The target was eL18, a protein of the archaeal large ribosomal subunit. Its site combined helices, a short strand and adjoining loops, with exposed hydrophobic side chains lying among charged and polar ones. All structures and binding effects described here were computed, not measured.

Target sequence: MTRRNDKSNPRLAELIRLLKQTSRENEVEIWSDIASRLEKSRKNYAEVNVSKINRYAQEGETLIVPGKVLGSGVVEAGVTVAALSFSDAAVSKITEAKGQCISIEQLLSQNPKGSRTRILR

Starting antibody Fv: VH: EVQLVQSGAEVKKPGSSVKVSCKASGYTFRYAIIHWVRQAPGQGLEWIGEIFPGINYGKYNQKFKDRATLTVDKSTSTAYMELSSLRSEDTAVYYCARAGPDTLPFVFAVWGQGTLVTVSS VL: DIQMTQSPSSVSASVGDRVTITCKASQSVYIYRAWYQQKPGKSPKLLIYKGGTLASGVPSRFSDSGSGTDFTLTISSLQPEDFATYFCQQLNIDSSTFGGGTKVEIK

This is the structural model for those sequences.
């Protein structure tokens, strides 16, 4: 009937909607790809350790994890990583390596054209 | 051109609630994160939380999570901060601020003029 | 939470003096930090972010230096308009915290 405005509003459903809108507005397929991955069951979301981030990091590139970043392993590359969530250990290790942790929402806000971004899962 | 204009000063009794508004102009409201910060008289700055208007999703300083509620009205480009169960120590100037225009979404480049909330018997 | 300890709480200085203000973070923030200036009755104004980038219109006498845990705002030659309170800020995906502030006063 009416939509309630509270702290428990479904973040994910609204994010998927915004990703699709941003993909259309900027004519960029990466956001629709991420939206498709997030529309699937949460059991299929990515869980990526910092060691994999280290292996795939490239200078000037933002890695997008459609899921959670975990803190197992070593990261020495200073890379920006966007995700739905991060473990505390992941945030600490990425920052110590001179990288940055941001949310997918924050990445959309900063870079709606998707320049120099890549999905890692 | 980017402006954040806040509602006027308020005087409140302990135990009541206050809702401060922040009307944004000069940019695309749905894409920029709005932060809320307060400053008690003669004191420093304290981050309350943030809201991403595009998905109506907020993050809160742990200190405030049980009493603060951040909302937006996209049709009027207005953000709101509601603080409940007011105490005398909640007397402060409350600011809204916009996340920065560059790659760091946590940089407060544009500030509202502030709203004095006084909590007294 | 990353705690931010700012010192000193106040500085008395004359026009032309070099002024330094220090922040210490409980864990490394790398370059993800900012400095703000606030004059009485006014909103804070962004000065420096990203460990050294000057905000638009901020004069080059303002600079940031140091490490991810210990960093300093320097005003190389204090001007009359620089008498204000200064705050450091750490920037984090989960939260933001400010230093306690440093009031720069005329001697």
């Amino acid at each position: 009937m009416t939509r309630r405005n509270d702290k428990s509003n479904p973040r994910l459903a609204e994010l998927i909607r915004l990703l699709k809108q941003t993909s259309r507005e900027n004519e960029v397929e990466i956001w629709s790809d991420i939206a498709s991955r997030l529309e699937k069951s949460r059991k299929n979301y990515a869980e990526v350790n910092v060691s994999k981030i280290n292996r795939y990091a490239q200078e000037g590139e933002t890695l997008i994890v459609p899921g959670k970043v975990l803190g197992s392993g070593v990261v020495e590359a200073g890379v920006t990583v966007a995700a739905l969530s991060f473990s505390d250990a992941a945030v600490s290790k990425i920052t110590e390596a001179k990288g940055q942790c941001i949310s997918i929402e924050q990445l959309l806000s900063q870079n709606p054209k998707g320049s120099r971004t890549r999905i890692l899962r | 051109e980017v402006q954040l204009v806040q509602s006027g000063a308020e005087v409140k009794k302990p135990g009541s609630s206050v809702k401060v508004s922040c009307k944004a102009s000069g940019y695309t409201f749905r894409y920029a994160i709005i932060h809320w910060v307060r400053q008690a008289p003669g004191q420093g700055l304290e981050w309350i939380g943030e809201i991403f208007p595009g998905i109506n999703y907020g993050k809160y300083n742990q200190k405030f999570k049980d009493r603060a509620t951040l909302t937006v009205d996209k049709s009027t480009s207005t953000a709101y901060m509601e603080l409940s169960s007011l105490r005398s120590e909640d007397t402060a100037v409350y600011y809204c601020a916009r996340a920065g225009p560059d790659t760091l979404p946590f940089v407060f480049a544009v500030w509202g003029q502030g709203t004095l909330v006084t909590v007294s018997s | 939470d990353i705690q931010m300890t700012q010192s000193p709480s106040s500085v008395s200085a004359s026009v032309g003096d070099r002024v330094t203000i220090t922040c210490k973070a409980s864990q490394s923030v790398y370059i993800y930090r900012a400095w703000y200036q606030q004059k009485p009755g006014k909103s804070p104004k962004l000065l420096i972010y990203k460990g050294g980038t000057l905000a638009s219109g901020v004069p080059s006498r303002f600079s940031d230096s140091g490490s991810g845990t210990d960093f300093t705002l320097t005003i190389s030659s204090l001007q009359p308009e620089d008498f204000a309170t200064y705050f450091c800020q750490q920037l984090n995906i989960d939260s933001s915290t400010f230093g306690g502030g440093t009031k720069v006063e005329i001697k």

Binder residues are marked HC (heavy chain) or LC (light chain) and numbered sequentially along each chain. Unmarked residues belong to the target.

Round 1 combined HC Y31N/I55Y with LC Y30E. HC Tyr31 had hydrogen-bonded to Glu25 and Ser109, HC Ile55 lay against Glu14, Leu18 and Glu105, and LC Tyr30 rested on Lys98. The variant scored far below the parent and could not be placed reliably. Losing two aromatic rings or crowding HC position 55 could have been responsible.

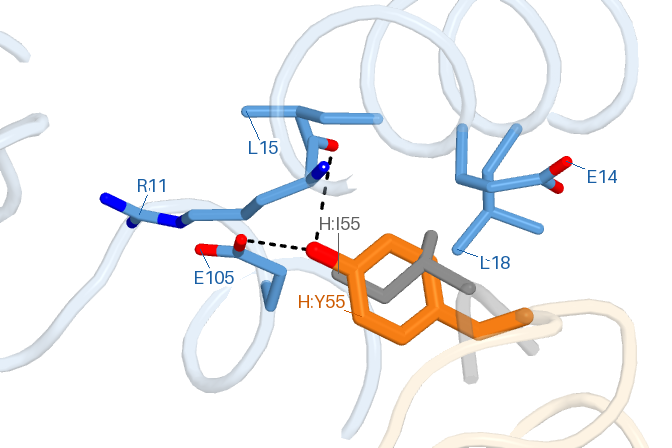
HC I55Y is shown with the old side chain gray, the new one orange, and target Glu14, Leu18 and Glu105 blue. Only one of the repeated predictions is pictured each time, with dashes for its possible hydrogen bonds; some don't hold up in repeat predictions, and the text doesn't count them.

Round 2 tried HC F52H/G54I/L104S. HC Phe52 had covered Leu18, Glu105 and Ser109, HC Gly54 made a backbone hydrogen bond to Arg17, and HC Leu104 grazed Gln100 and Gln110. The edits were predicted to weaken binding greatly. No dependable complex emerged, though a more polar ring beside Leu18 was one plausible cost.

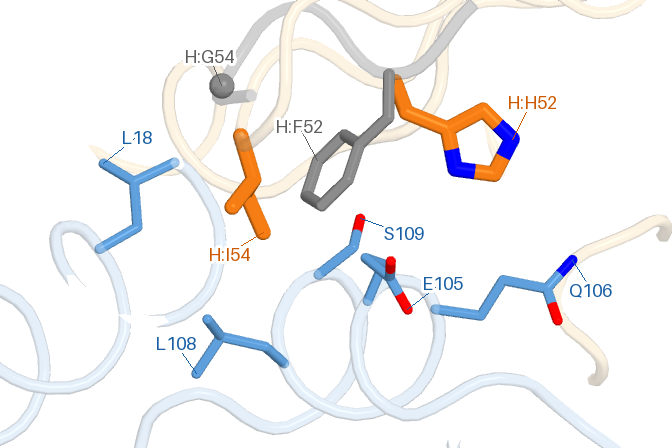
HC F52H/G54I is shown with Leu18, Glu105 and Ser109.

In round 3, HC G54A/I55V/F106R revisited the glycine at Arg17 and the isoleucine at Leu18, and replaced a phenylalanine that brushed Gln106. Predicted binding was essentially unchanged, and the parent was kept. HC Ala54 now met Leu18, HC Val55 retained Glu14 and Leu18, and HC Arg106 still only brushed Gln106. HC Tyr57 took over the contact with Glu105, so small gains may have offset small losses.

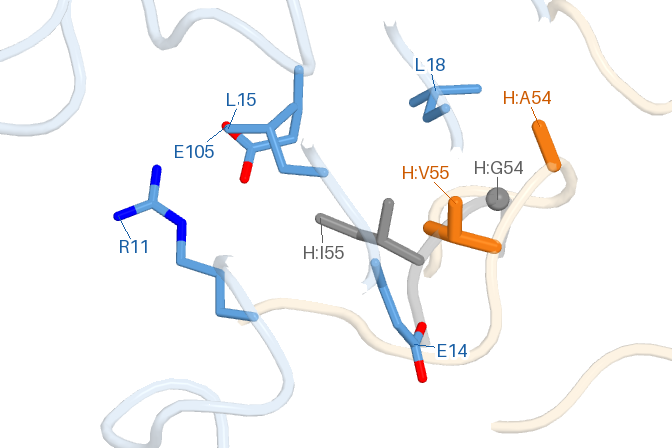
HC G54A/I55V is shown with Glu14, Leu18 and Glu105.

Round 4 joined HC F52R/K59Y to LC Y30E, replacing the rings on Leu18 and Lys98 and a lysine that skimmed Ser103 and Gln106. It came out far behind in the prediction, with no trustworthy binding geometry. Although the new charges might have complemented Glu105 and Lys98, aromatic packing perhaps mattered more.

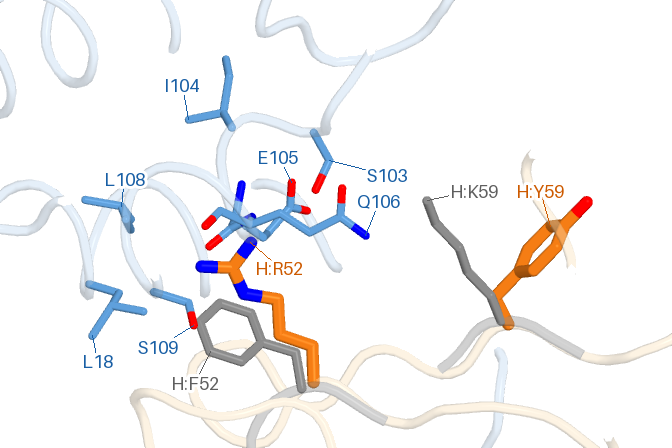
HC F52R/K59Y is overlaid on the parent's pose with Leu18, Ser103, Glu105 and Gln106.

Round 5 introduced HC D102G/L104G into CDR-H3. Both old side chains had lightly touched Gln110, and the leucine also Gln100. The modelled interface improved, and this variant became the parent. HC Gly102 made no lasting contact and HC Gly104 merely grazed Gln110, so their contacts did not explain the gain. The glycines may have let the loop settle more comfortably.

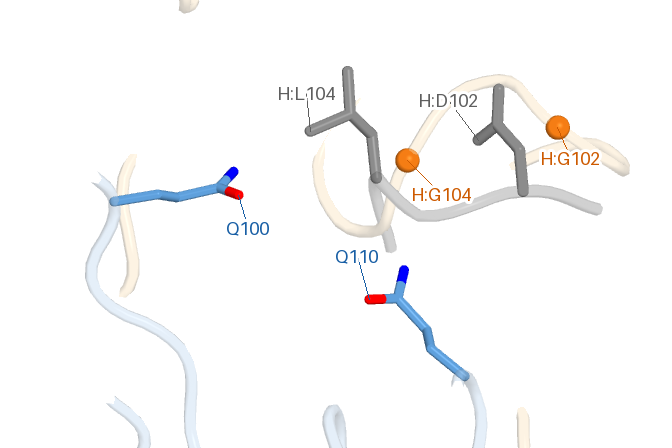
HC D102G/L104G is shown with Gln100 and Gln110.

Round 6 tested HC Y31F/F52P. In the new parent, HC Tyr31 lay against Leu18 and Ser109 and hydrogen-bonded to Thr22 and Ser109, while HC Phe52 covered Leu18 and Glu105. The variant scored far below the parent, and the binder shifted. HC Phe31 kept the backbone bond to Ser109 and reached Pro112 but lost Thr22, and HC Pro52 retained only Glu105. Uncovering Leu18 and removing the tyrosine hydroxyl probably both contributed.

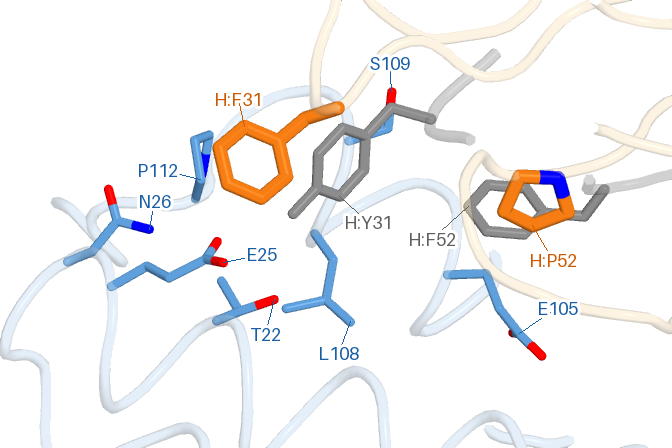
HC Y31F/F52P is shown with Thr22, Glu105, Ser109 and Pro112.

Round 7, HC Y31K/Y57V, replaced the tyrosine at Leu18 and Thr22 and another lying against Arg11. The pair was predicted to diminish binding sharply, and left the binder's position uncertain. Presumably lysine and valine could not supply the broad surfaces of the rings.

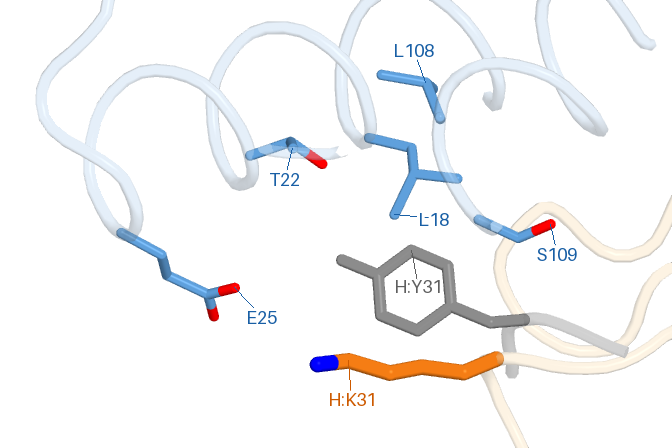
HC Y31K is overlaid on the parent's pose with Leu18, Thr22 and Ser109.

Round 8 paired HC G54Q with LC Y30N. The glycine had by then only a glancing contact with Leu18, and the tyrosine still rested on Lys98. The variant fell far behind in the prediction, without a credible pose. Asparagine may have offered too little surface for the lysine's aliphatic stem, or glutamine may have lacked room.

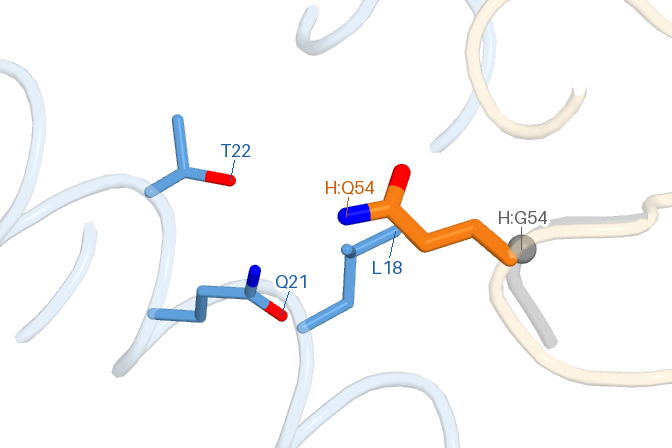
HC G54Q is overlaid on the parent's pose with Leu18, Gln21 and Thr22.

Round 9 brought together HC I51H/G58E and LC Y32H. Neither HC residue had touched the target steadily, whereas LC Tyr32 lay over Gly99 and Gln100. The modelled interface deteriorated severely, and no new contacts could be assigned. Either a distorted CDR-H2 or poorer LC packing could have accounted for this.

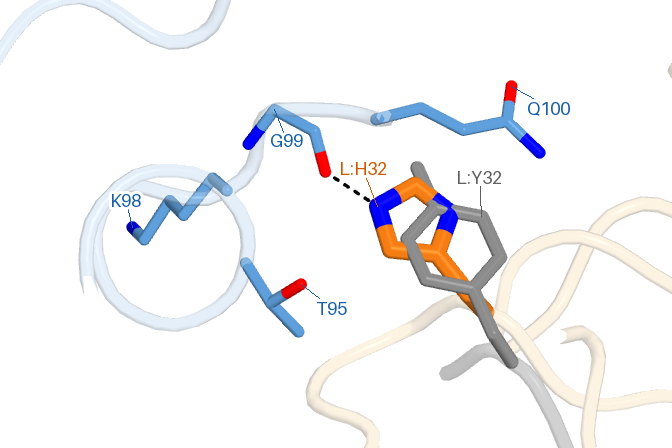
LC Y32H is shown with Lys98, Gly99 and Gln100.

In round 10, HC F52D/Y57F altered the ring on Leu18 and Glu105 and the ring on Arg11. Binding was predicted to weaken greatly, and no convincing arrangement was found. Aspartate seemed the likelier cause, since it would put a negative charge beside both a leucine and a glutamate.

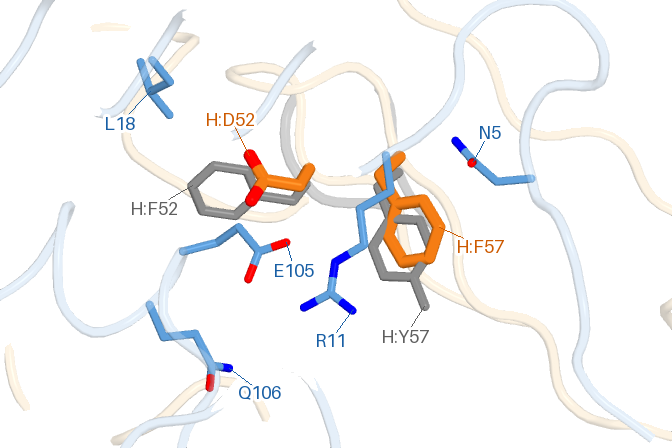
HC F52D/Y57F is overlaid on the parent's pose with Arg11, Leu18 and Glu105.

Round 11 tried HC Y57D/F106L. HC Tyr57 had leaned on Arg11, and in this parent HC Phe106 pressed against Ile102 and Gln106. The variant scored far below the parent, its orientation unresolved. Any attraction between aspartate and Arg11 apparently failed to repay the loss of two rings.

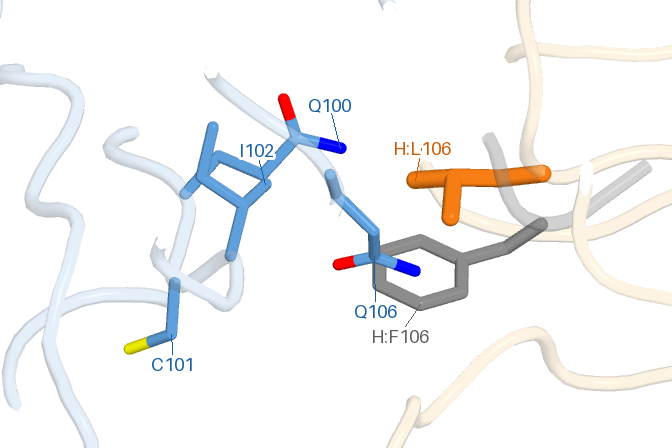
HC F106L is overlaid on the parent's pose with Ile102 and Gln106.

Round 12, HC Y57H/P105A/F106V, changed the same two rings and a proline touching Gln106 and Gln110. It came out behind in the prediction. HC His57 kept Arg11, but HC Ala105 lost Gln110, and HC Val106 lost Ile102 and scarcely reached Gln106. The smaller CDR-H3 side chains probably left this surface underpacked.

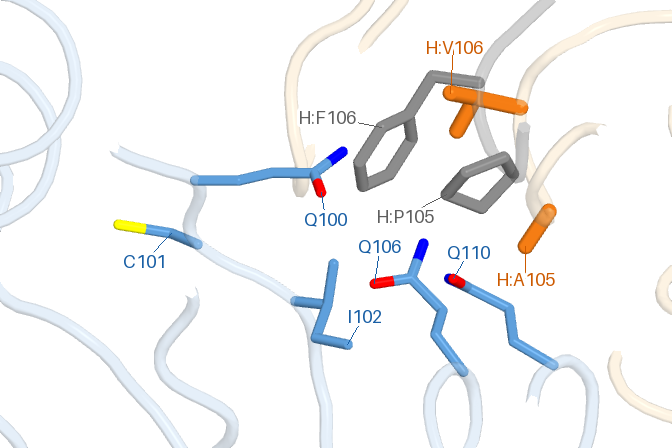
HC P105A/F106V is shown with Ile102, Gln106 and Gln110.

Round 13 tested HC I55T/Y57F. The isoleucine had sat among Glu14, Leu15, Leu18 and Glu105, and the tyrosine against Arg11. The edits were predicted to strengthen binding and were carried forward. HC Thr55 gave up Leu18, kept the other neighbours and hydrogen-bonded to Glu105. HC Phe57 met Ser8 as well as Arg11, and the HC framework regained contacts with Lys7 seen in the starting design. Threonine's methyl and hydroxyl plausibly suited this mixed patch, although neither edit was tested alone.

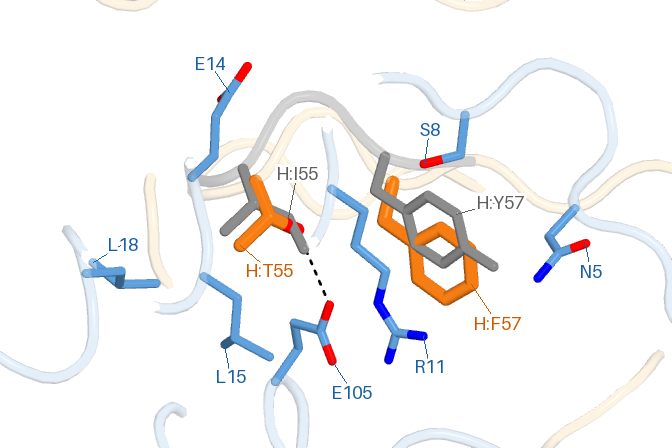
HC I55T/Y57F is shown with Ser8, Arg11, Glu14, Leu15 and Glu105.

Round 14 combined HC R30I/N56S with LC S96P. HC Arg30 had formed a salt bridge with Glu25, HC Asn56 brushed Ser8 and Glu14, and LC Ser96 had no stable contact. The modelled interface deteriorated. HC Ile30 only skimmed Leu18 and Gln21, HC Ser56 lost touch, and the binder moved. New hydrogen bonds to Gln106 and Gln110 apparently did not make up for the salt bridge and for packing lost at Ser109, Glu105 and Lys7.

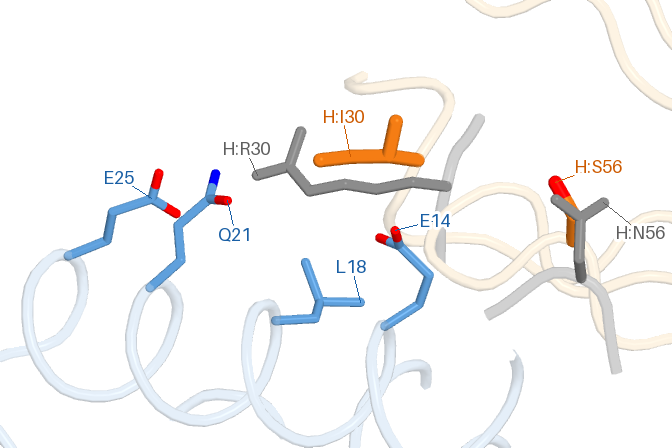
HC R30I/N56S is shown with Glu14, Leu18, Gln21 and Glu25.

Round 15 introduced HC I33L/T103L/P105N. HC Ile33 had rested on Gln106 and HC Pro105 on Gln110, while HC Thr103 had no steady partner. The set was predicted to boost binding and was kept. HC Leu33 stayed on Gln106, HC Leu103 remained unengaged, and HC Asn105 lightly touched Gln106, Ser109 and Gln110. These contacts offered no clear explanation, though a change in loop shape was possible.

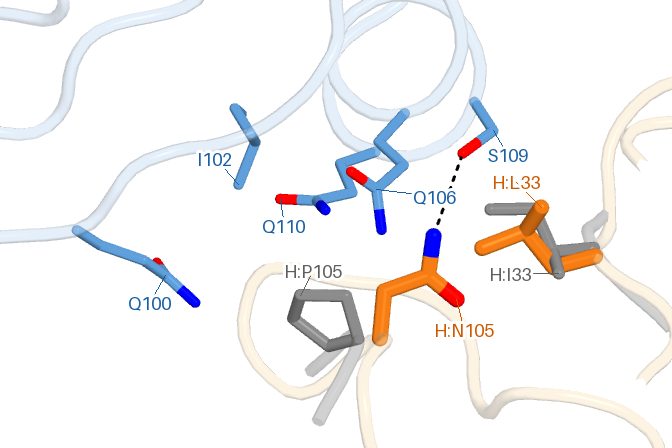
HC I33L/P105N is shown with Gln106, Ser109 and Gln110.

The best design was that of round 15, which carried HC I33L/I55T/Y57F/D102G/T103L/L104G/P105N and an unchanged LC. It came out far ahead of the starting design in the prediction, with a confidently modelled interface.

Final sequence: VH: EVQLVQSGAEVKKPGSSVKVSCKASGYTFRYALIHWVRQAPGQGLEWIGEIFPGTNFGKYNQKFKDRATLTVDKSTSTAYMELSSLRSEDTAVYYCARAGPGLGNFVFAVWGQGTLVTVSS VL: DIQMTQSPSSVSASVGDRVTITCKASQSVYIYRAWYQQKPGKSPKLLIYKGGTLASGVPSRFSDSGSGTDFTLTISSLQPEDFATYFCQQLNIDSSTFGGGTKVEIK

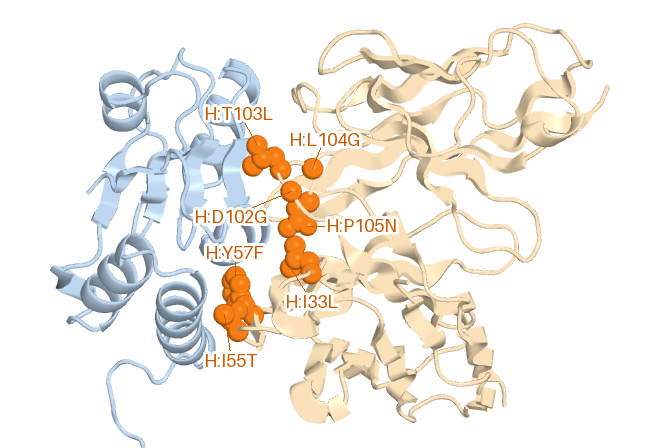
The final complex is shown with the target pale blue, the binder pale orange and the changed side chains as orange spheres.

Overall, the predictions favored aromatic cover for Leu18, supplied by HC Tyr31 and HC Phe52, with polar partners around it. HC Tyr31 hydrogen-bonded to Thr22 and HC Thr55 to Glu105, while HC Arg30 and HC Lys74 formed salt bridges with Glu25 and Glu14, respectively. Arg11 suited a ring at HC position 57, where the hydroxyl was dispensable.

Across the strand and its surroundings, the favored design used hydrophobic and aromatic packing: HC Leu33 on Gln106, HC Phe106 on Gln100, Ile102 and Gln106, LC Tyr30 and LC Tyr32 along Lys98 to Gln100, and the never-edited LC Ile93 among Phe86, Val91 and Cys101 to Ser103. Loosely engaged CDR-H3 positions had room for change, including glycine at HC 102 and 104.

The predictions disfavored variants that traded the rings at HC 31, 52 or 57 or LC 30 for charged or small side chains, put bulk at HC 54, or removed the salt bridge to Glu25. Because every round changed several residues, these preferences remained inferences from combinations.